# A nanobody against the phosphatase KdsC

The target was 3-deoxy-D-manno-octulosonate 8-phosphate phosphatase KdsC from Saprospirales.

Target sequence: MLKHSSFLDITTFIFDVDGVFTDSQVLVMENGDLLRSMNTRDGQAVKMALHAGYNIVIITKGLSEGVRKRFENLGVAHIYDKVDKKASAFEHFVRLKNISKKEVLYLGDDIPDLEIYPLSGISACPADGSFDNLNQADYICRLKGGMGCVREVIEKVMRIQGKWNF

Starting nanobody, numbered sequentially along the chain: QVQLVESGGGSVQAGGSLRLSCAASGYWSDISTIAWFRQAPGKGDERVAVIVLTISRTNYADSVKGRFTISQDNAKNTVYLQMNSLKPEDTALYYCASNDFRSLSGNPYNWGQGTQVTVSS

Here is the predicted structure of the unmutated complex.
Amino acid sequence: MLKHSSFLDITTFIFDVDGVFTDSQVLVMENGDLLRSMNTRDGQAVKMALHAGYNIVIITKGLSEGVRKRFENLGVAHIYDKVDKKASAFEHFVRLKNISKKEVLYLGDDIPDLEIYPLSGISACPADGSFDNLNQADYICRLKGGMGCVREVIEKVMRIQGKWNF
Amino acid sequence: QVQLVESGGGSVQAGGSLRLSCAASGYWSDISTIAWFRQAPGKGDERVAVIVLTISRTNYADSVKGRFTISQDNAKNTVYLQMNSLKPEDTALYYCASNDFRSLSGNPYNWGQGTQVTVSS
Repeated sequence: MLKHSSFLDITTFIFDVDGVFTDSQVLVMENGDLLRSMNTRDGQAVKMALHAGYNIVIITKGLSEGVRKRFENLGVAHIYDKVDKKASAFEHFVRLKNISKKEVLYLGDDIPDLEIYPLSGISACPADGSFDNLNQADYICRLKGGMGCVREVIEKVMRIQGKWNF
Repeated sequence: QVQLVESGGGSVQAGGSLRLSCAASGYWSDISTIAWFRQAPGKGDERVAVIVLTISRTNYADSVKGRFTISQDNAKNTVYLQMNSLKPEDTALYYCASNDFRSLSGNPYNWGQGTQVTVSS
């Protein structure tokens, strides 16, 4: 049975990084640094959502000072990086902010994200997400990871709620 | 707003085949995915197949793998579900659903009305 919230109920976006904000590619440097490329239109959408009062949360198994600084510069205050279990970070955030899980849209592309899907109000997956994620997500994006899928879900929710203003 | 219309349902004997169609009207390019669901008597809904239209990726429930094939025809704005080697337990109301990029509906899914499939032993 399909059990999901309405887009009208969403107050909080929680995102993975790799395969969501990025296309899952890293440039592997000889010193061990892992560089990523991100979409500027996703960044604009994040800023607009924060300005409109939505929560934006990052949950990632990765660790990158550059990625953290990118999100901090966008105004993201809640960044869970180098997490072992994504569900623990998810539960910590919703308890901290005393919000209902039904208010959360979670966008993830790969198997570690599946543990969050049943906990969230709406689960979402980029067009090129793993087969397992495609089979379980409530909303499958038209756009791929790193190619605008973050903006797609933010803009969609905000338009439905009448908050996509500028 | 995209509208979905199913067709191709009917009665068939076990071992037979049917092909269901899910025709979309409106902006085909707004649709990211089409999925087929079924509801058997006394059971909940089951997602049996999904296709991501932009990249033509498919996935199937274990109950139908190897027997059902989902495909798309972009020229006809239609998704098909080819159902082979049908079993009595495949008897259900079959309906398609889409995720629509431009939809302002609060519901993630846009649903068709369904088409009945009955498989007799």

Every structure described here, and every gain, loss or tie, was computed rather than measured.

## CDR3 and CDR1 contacts

The first trial mutated the binder's Tyr109 to Trp in CDR3, and the result was superior by the score. Tyrosine had rested against the target's Leu2 and Asp138. Tryptophan kept the Asp138 contact and hydrogen-bonded to that residue's backbone, although it left Leu2. Its larger ring may fit this spot more fully. This design became the reference, the best so far and the basis for further mutations.

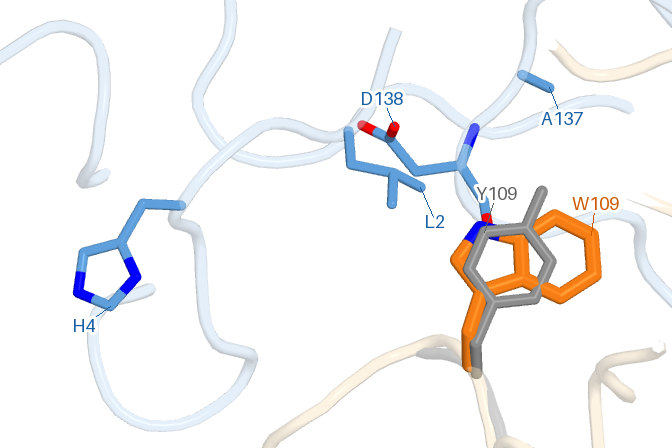
Tyr109 to Trp near the target's Leu2, His4, Ala137 and Asp138, with the old side chain gray, the new one orange and target residues blue. Throughout, dashed lines are the polar contacts of just the one model drawn; some don't hold up in repeat predictions, and the text doesn't count them.

Mutating Ser29 to Asp in CDR1 left the score essentially level, and the reference stayed. Serine had only grazed the target's Arg142. Aspartate hydrogen-bonded to it through the binder's backbone, so the new negative charge apparently added little.

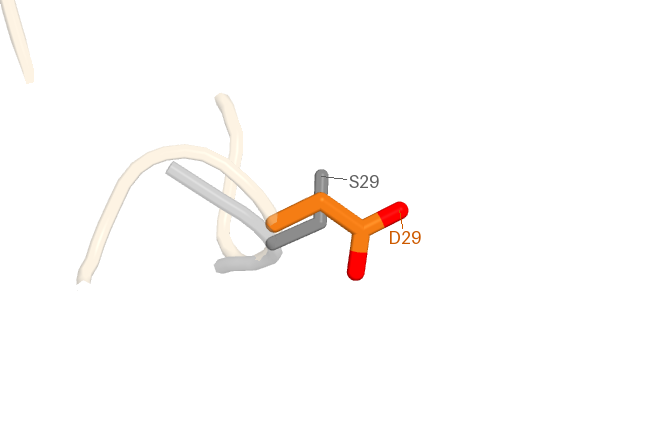
Ser29 to Asp, with no target residue near enough to be drawn.

The pairing of Thr33 to His in CDR1 with Pro108 to Thr in CDR3 was predicted to bind far worse. Histidine lay against the target's Ile140, as threonine had. Proline had nestled against the target's Phe7, Ile122 and Asp138, which its replacement only brushed. Losing a rigid, nonpolar ring may have loosened the loop, but either mutation could have been responsible.

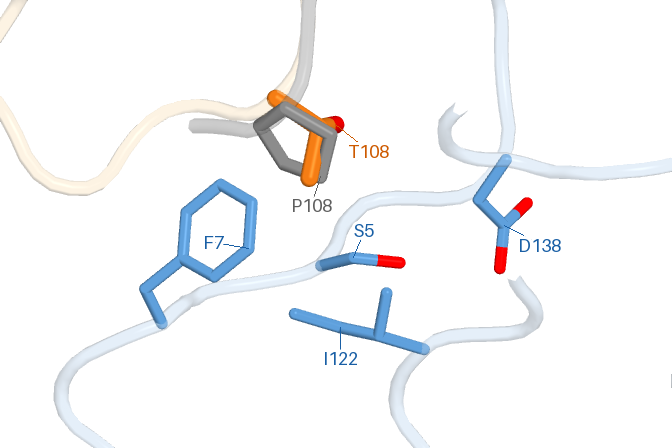
Pro108 to Thr beside the target's Ser5, Phe7, Ile122 and Asp138.

Ser32 to Ile, also in CDR1, was far inferior by the score. Serine had hydrogen-bonded to the backbone of the target's Ile140 and touched Arg142. Isoleucine touched the whole stretch from Tyr139 to Arg142, but had no hydroxyl to make that bond. The binder's Val52 and Ile55 also lost contact with the target's Ala127. Wider contact seemed a poor exchange for a small, well-placed polar group.

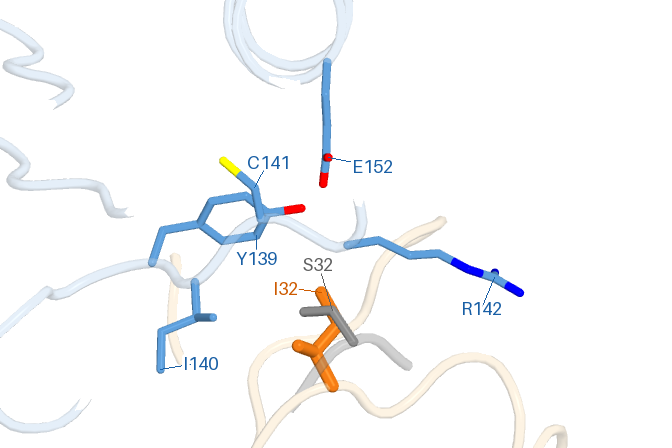
Ser32 to Ile among the target's Tyr139, Ile140, Cys141, Arg142 and Glu152.

## Binder position 99 and the target's strand

With Asn99 mutated to Lys in CDR3, the nanobody was predicted to bind much worse. Asparagine had hydrogen-bonded to the backbone of the target's Asp138 and Ile140 while leaning on Tyr139. Lysine bonded to the backbone of Ala137 instead, the binder shifted, and its Ser32 lost hold of Ile140. An amide can both donate and accept hydrogen bonds, which probably suits this exposed strand better than a long, charged donor.

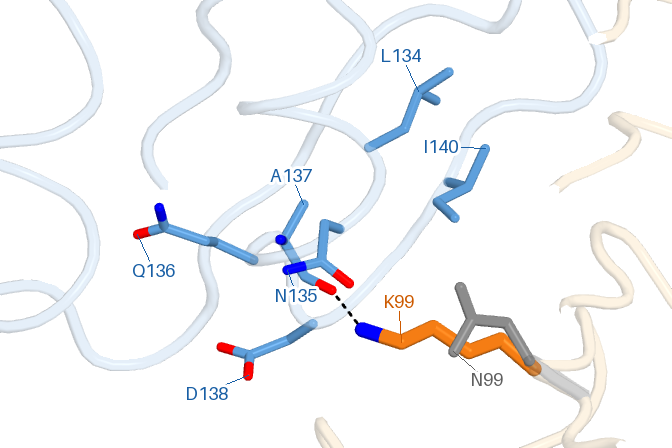
Asn99 to Lys near the target's Ala137, Asp138 and Ile140, with the old binder laid onto the new pose.

Asn99 to Trp was also far inferior by the score. The complex could not be modelled reliably, so no new contacts could be read. The bulky ring plausibly could not reproduce asparagine's fit against the strand.

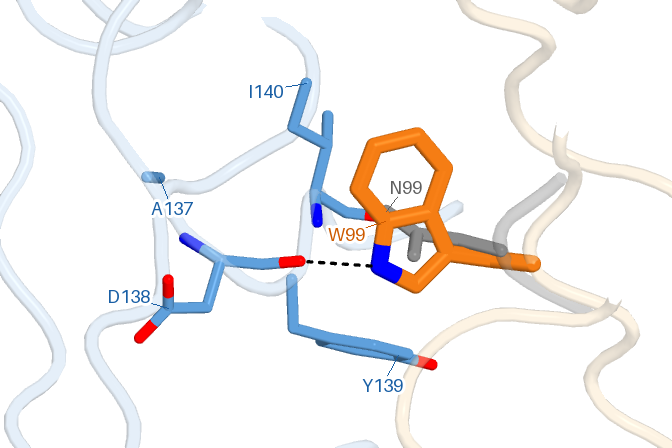
Asn99 to Trp beside the target's Ala137, Asp138, Tyr139 and Ile140.

The next trial combined Asn99 to Arg with Pro108 to Ser and was predicted to bind far worse. Again the binder's placement was uncertain. Both the strand-binding amide and the proline ring were gone, and their effects could not be separated. Trp109 remained the only mutation carried forward.

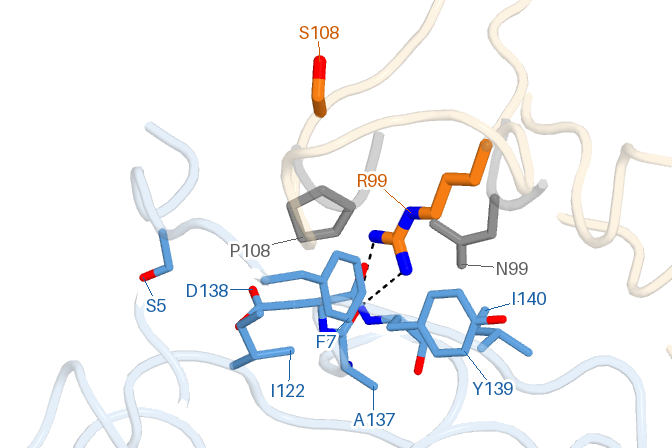
Asn99 to Arg and Pro108 to Ser, with the target's Phe7, Ile122 and Ala137 through Ile140.

## CDR2 and CDR3 contacts

Arg57 to Leu in CDR2, together with Pro108 to Ile, proved far inferior by the score. Arginine had hydrogen-bonded to the backbone of the target's Ala127, Asp128 and Gly129 and lain against Phe131. Leucine touched Phe131, Leu134 and Asn135 but could not bond to that loop. Ile108 retained the target's Ile122 and Asp138 while losing Phe7. Either loss could have mattered.

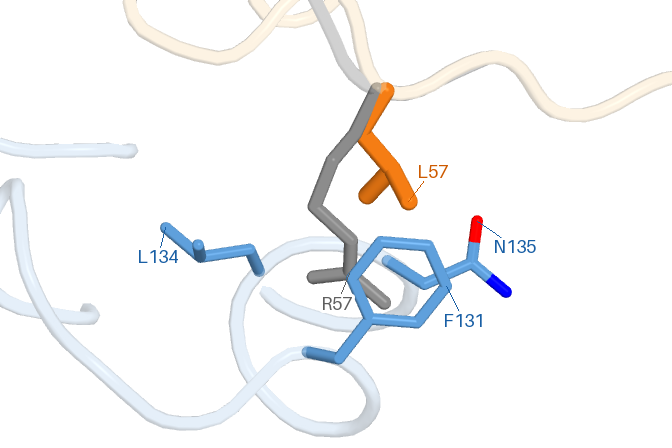
Arg57 to Leu near the target's Phe131, Leu134 and Asn135, with the old binder laid onto the new pose.

A design carrying Thr54 to Ser in CDR2 and Phe101 to Val in CDR3 was predicted to bind better. Threonine had simply touched the target's Arg142, whereas serine hydrogen-bonded to its backbone. Valine kept phenylalanine's contact with Arg142, added the target's Glu152 and bonded through its own backbone to Lys156. Smaller side chains may have let both loops settle closer, though neither mutation could be credited alone. Both joined Trp109 in the new reference.

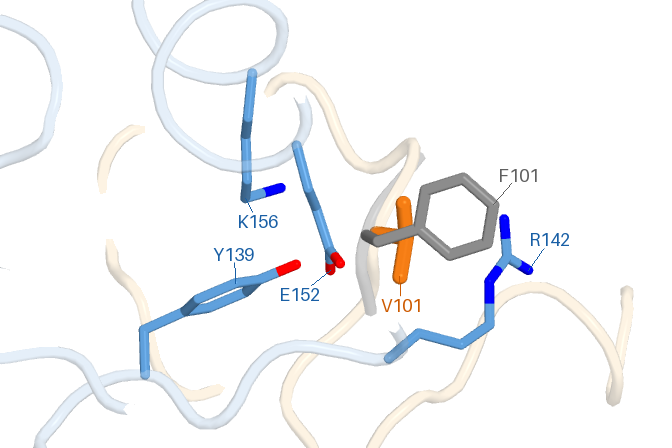
Phe101 to Val among the target's Tyr139, Arg142, Glu152 and Lys156.

Mutating Gly106 to Thr and Pro108 to Phe in CDR3 gave a design far inferior by the score. Glycine's backbone had hydrogen-bonded to the target's Ser6 and Phe7. Threonine kept the Phe7 bond and touched Leu8, but lost Ser6. Phe108 preserved proline's contacts except the target's His4. Glycine and proline have unusual backbone preferences, so replacing them may have strained the loop.

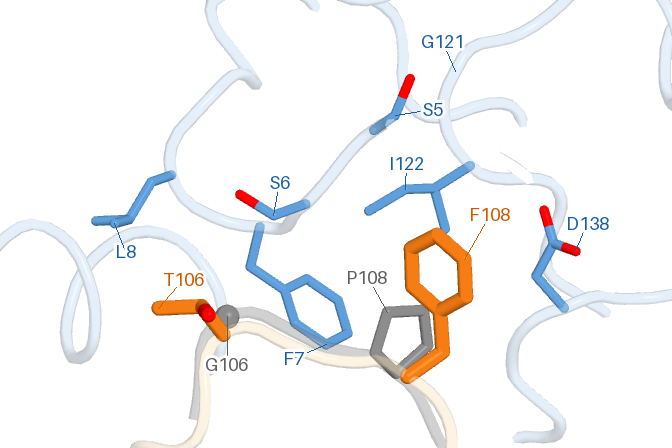
Gly106 to Thr and Pro108 to Phe near the target's Ser6, Phe7, Leu8, Ile122 and Asp138.

Ile55 to Met in CDR2 with Val101 to Met was predicted to bind about as well as the reference, which was retained. Met55 added the target's Asp128 to existing contacts with Ala127 and Lys144, and Met101 reproduced valine's contacts. Meanwhile, the binder's Ser54 and Asn59 lost hydrogen bonds to the target's Arg142 and Asn135, respectively. Flexible nonpolar chains seemed tolerable here, with gains and losses perhaps cancelling.

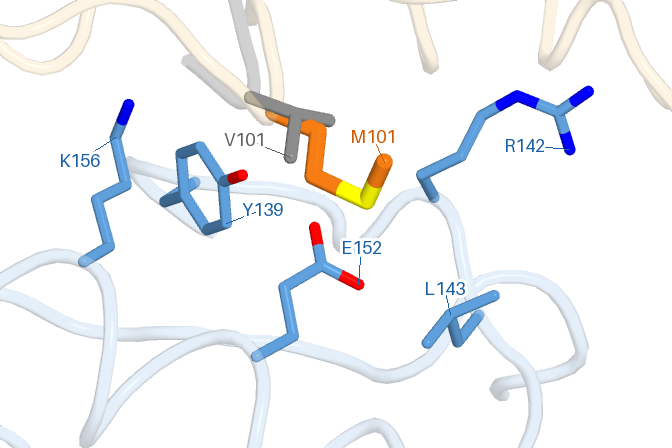
Val101 to Met beside the target's Tyr139, Arg142, Glu152 and Lys156.

On its own, Arg57 to Ile was predicted to bind far worse. Isoleucine still touched the target's Phe131, but the Asp128 contact and the hydrogen bonds to the Ala127 and Gly129 backbone disappeared. This single mutation suggested that nonpolar contact could not replace arginine's reach and polar tip.

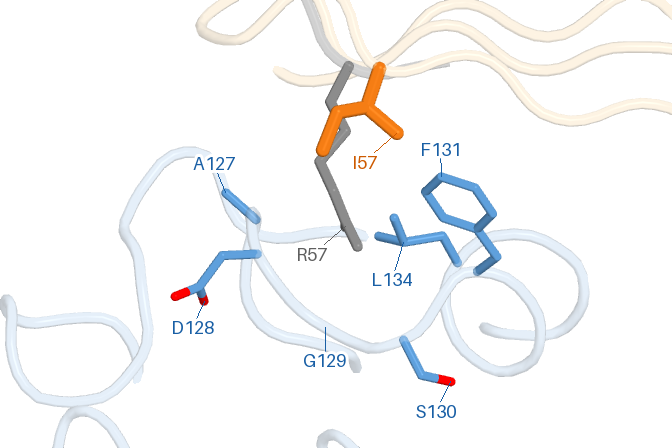
Arg57 to Ile beside the target's Ala127 through Phe131 and Leu134.

Asn99 to Gln combined with Val101 to Phe was inferior by the score. Glutamine preserved asparagine's contacts with the target's Asp138, Tyr139 and Ile140. The restored phenylalanine touched Arg142 but gave up Glu152 and the bond to Lys156. That pattern pointed toward position 101, although glutamine's extra length might also have cost something.

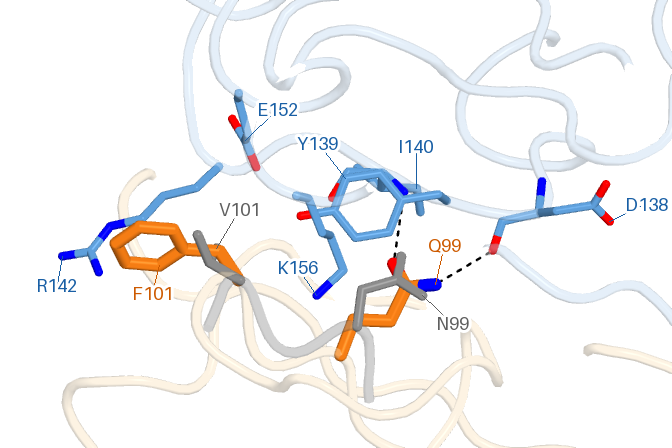
Asn99 to Gln and Val101 to Phe, with the target's Asp138 through Ile140, Arg142, Glu152 and Lys156.

Two CDR2 mutations, Val50 to Glu and Arg57 to Trp, together were predicted to bind much worse. No dependable model of the complex emerged. Valine had touched the target's Leu134, an unpromising neighbor for a negative charge, and tryptophan was unlikely to reproduce arginine's bonds to the target loop. Both explanations remained conjecture.

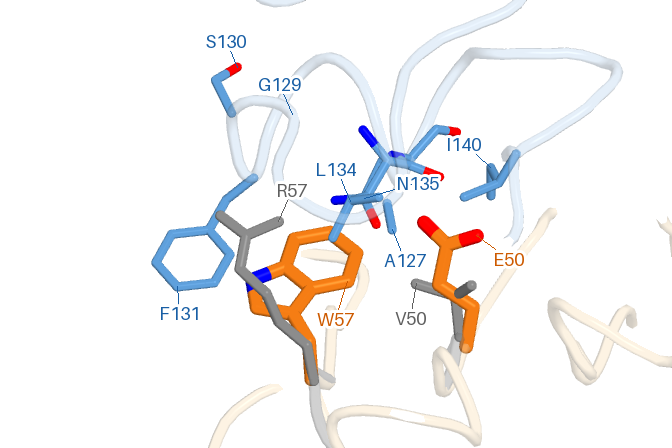
Val50 to Glu and Arg57 to Trp near the target's Ala127, Gly129, Phe131 and Leu134, with the variant laid onto the earlier design's pose.

## Binder position 109 and the target's Asp138

Reverting Trp109 to Tyr was inferior by the score, so tryptophan stayed. In this setting both residues touched the target's Leu2 and Asp138 and hydrogen-bonded to the Asp138 backbone, and tyrosine also reached His4. These contacts did not explain the difference, and the bond alone could not account for tryptophan's advantage.

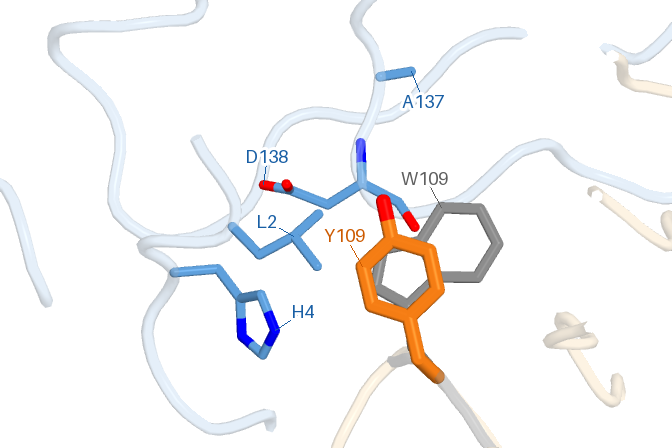
Trp109 to Tyr near the target's Leu2, His4, Ala137 and Asp138.

## What the predictions favor

The best design carried Thr54 to Ser, Phe101 to Val and Tyr109 to Trp. It was predicted to bind far better than the starting nanobody, with a confidently modelled interface.

Final sequence: QVQLVESGGGSVQAGGSLRLSCAASGYWSDISTIAWFRQAPGKGDERVAVIVLSISRTNYADSVKGRFTISQDNAKNTVYLQMNSLKPEDTALYYCASNDVRSLSGNPWNWGQGTQVTVSS

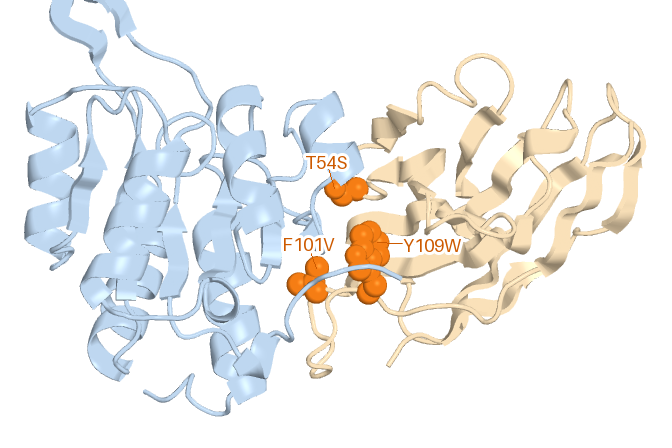
The whole final complex, with the target pale blue, the binder pale orange and side chains that differ from the start as orange spheres.

The predictions favored a binder whose polar side chains reach the target's exposed backbone. The binder's Ser32 and Asn99 held the strand around Asp138 and Ile140, and its Arg57 held the loop from Ala127 to Gly129. The binder's Ser54 and framework Arg47 also bonded to target backbone, though the former changed only in a pair and the latter was never varied.

In CDR3, the predictions favored tryptophan at 109 and an aliphatic residue at 101, valine or possibly methionine. Gly106 and Pro108 appeared worth keeping against the target's Phe7 region, although they were only replaced in paired mutations. The changes to avoid were nonpolar replacements at binder positions 32 and 57, and long charged or bulky side chains at 99.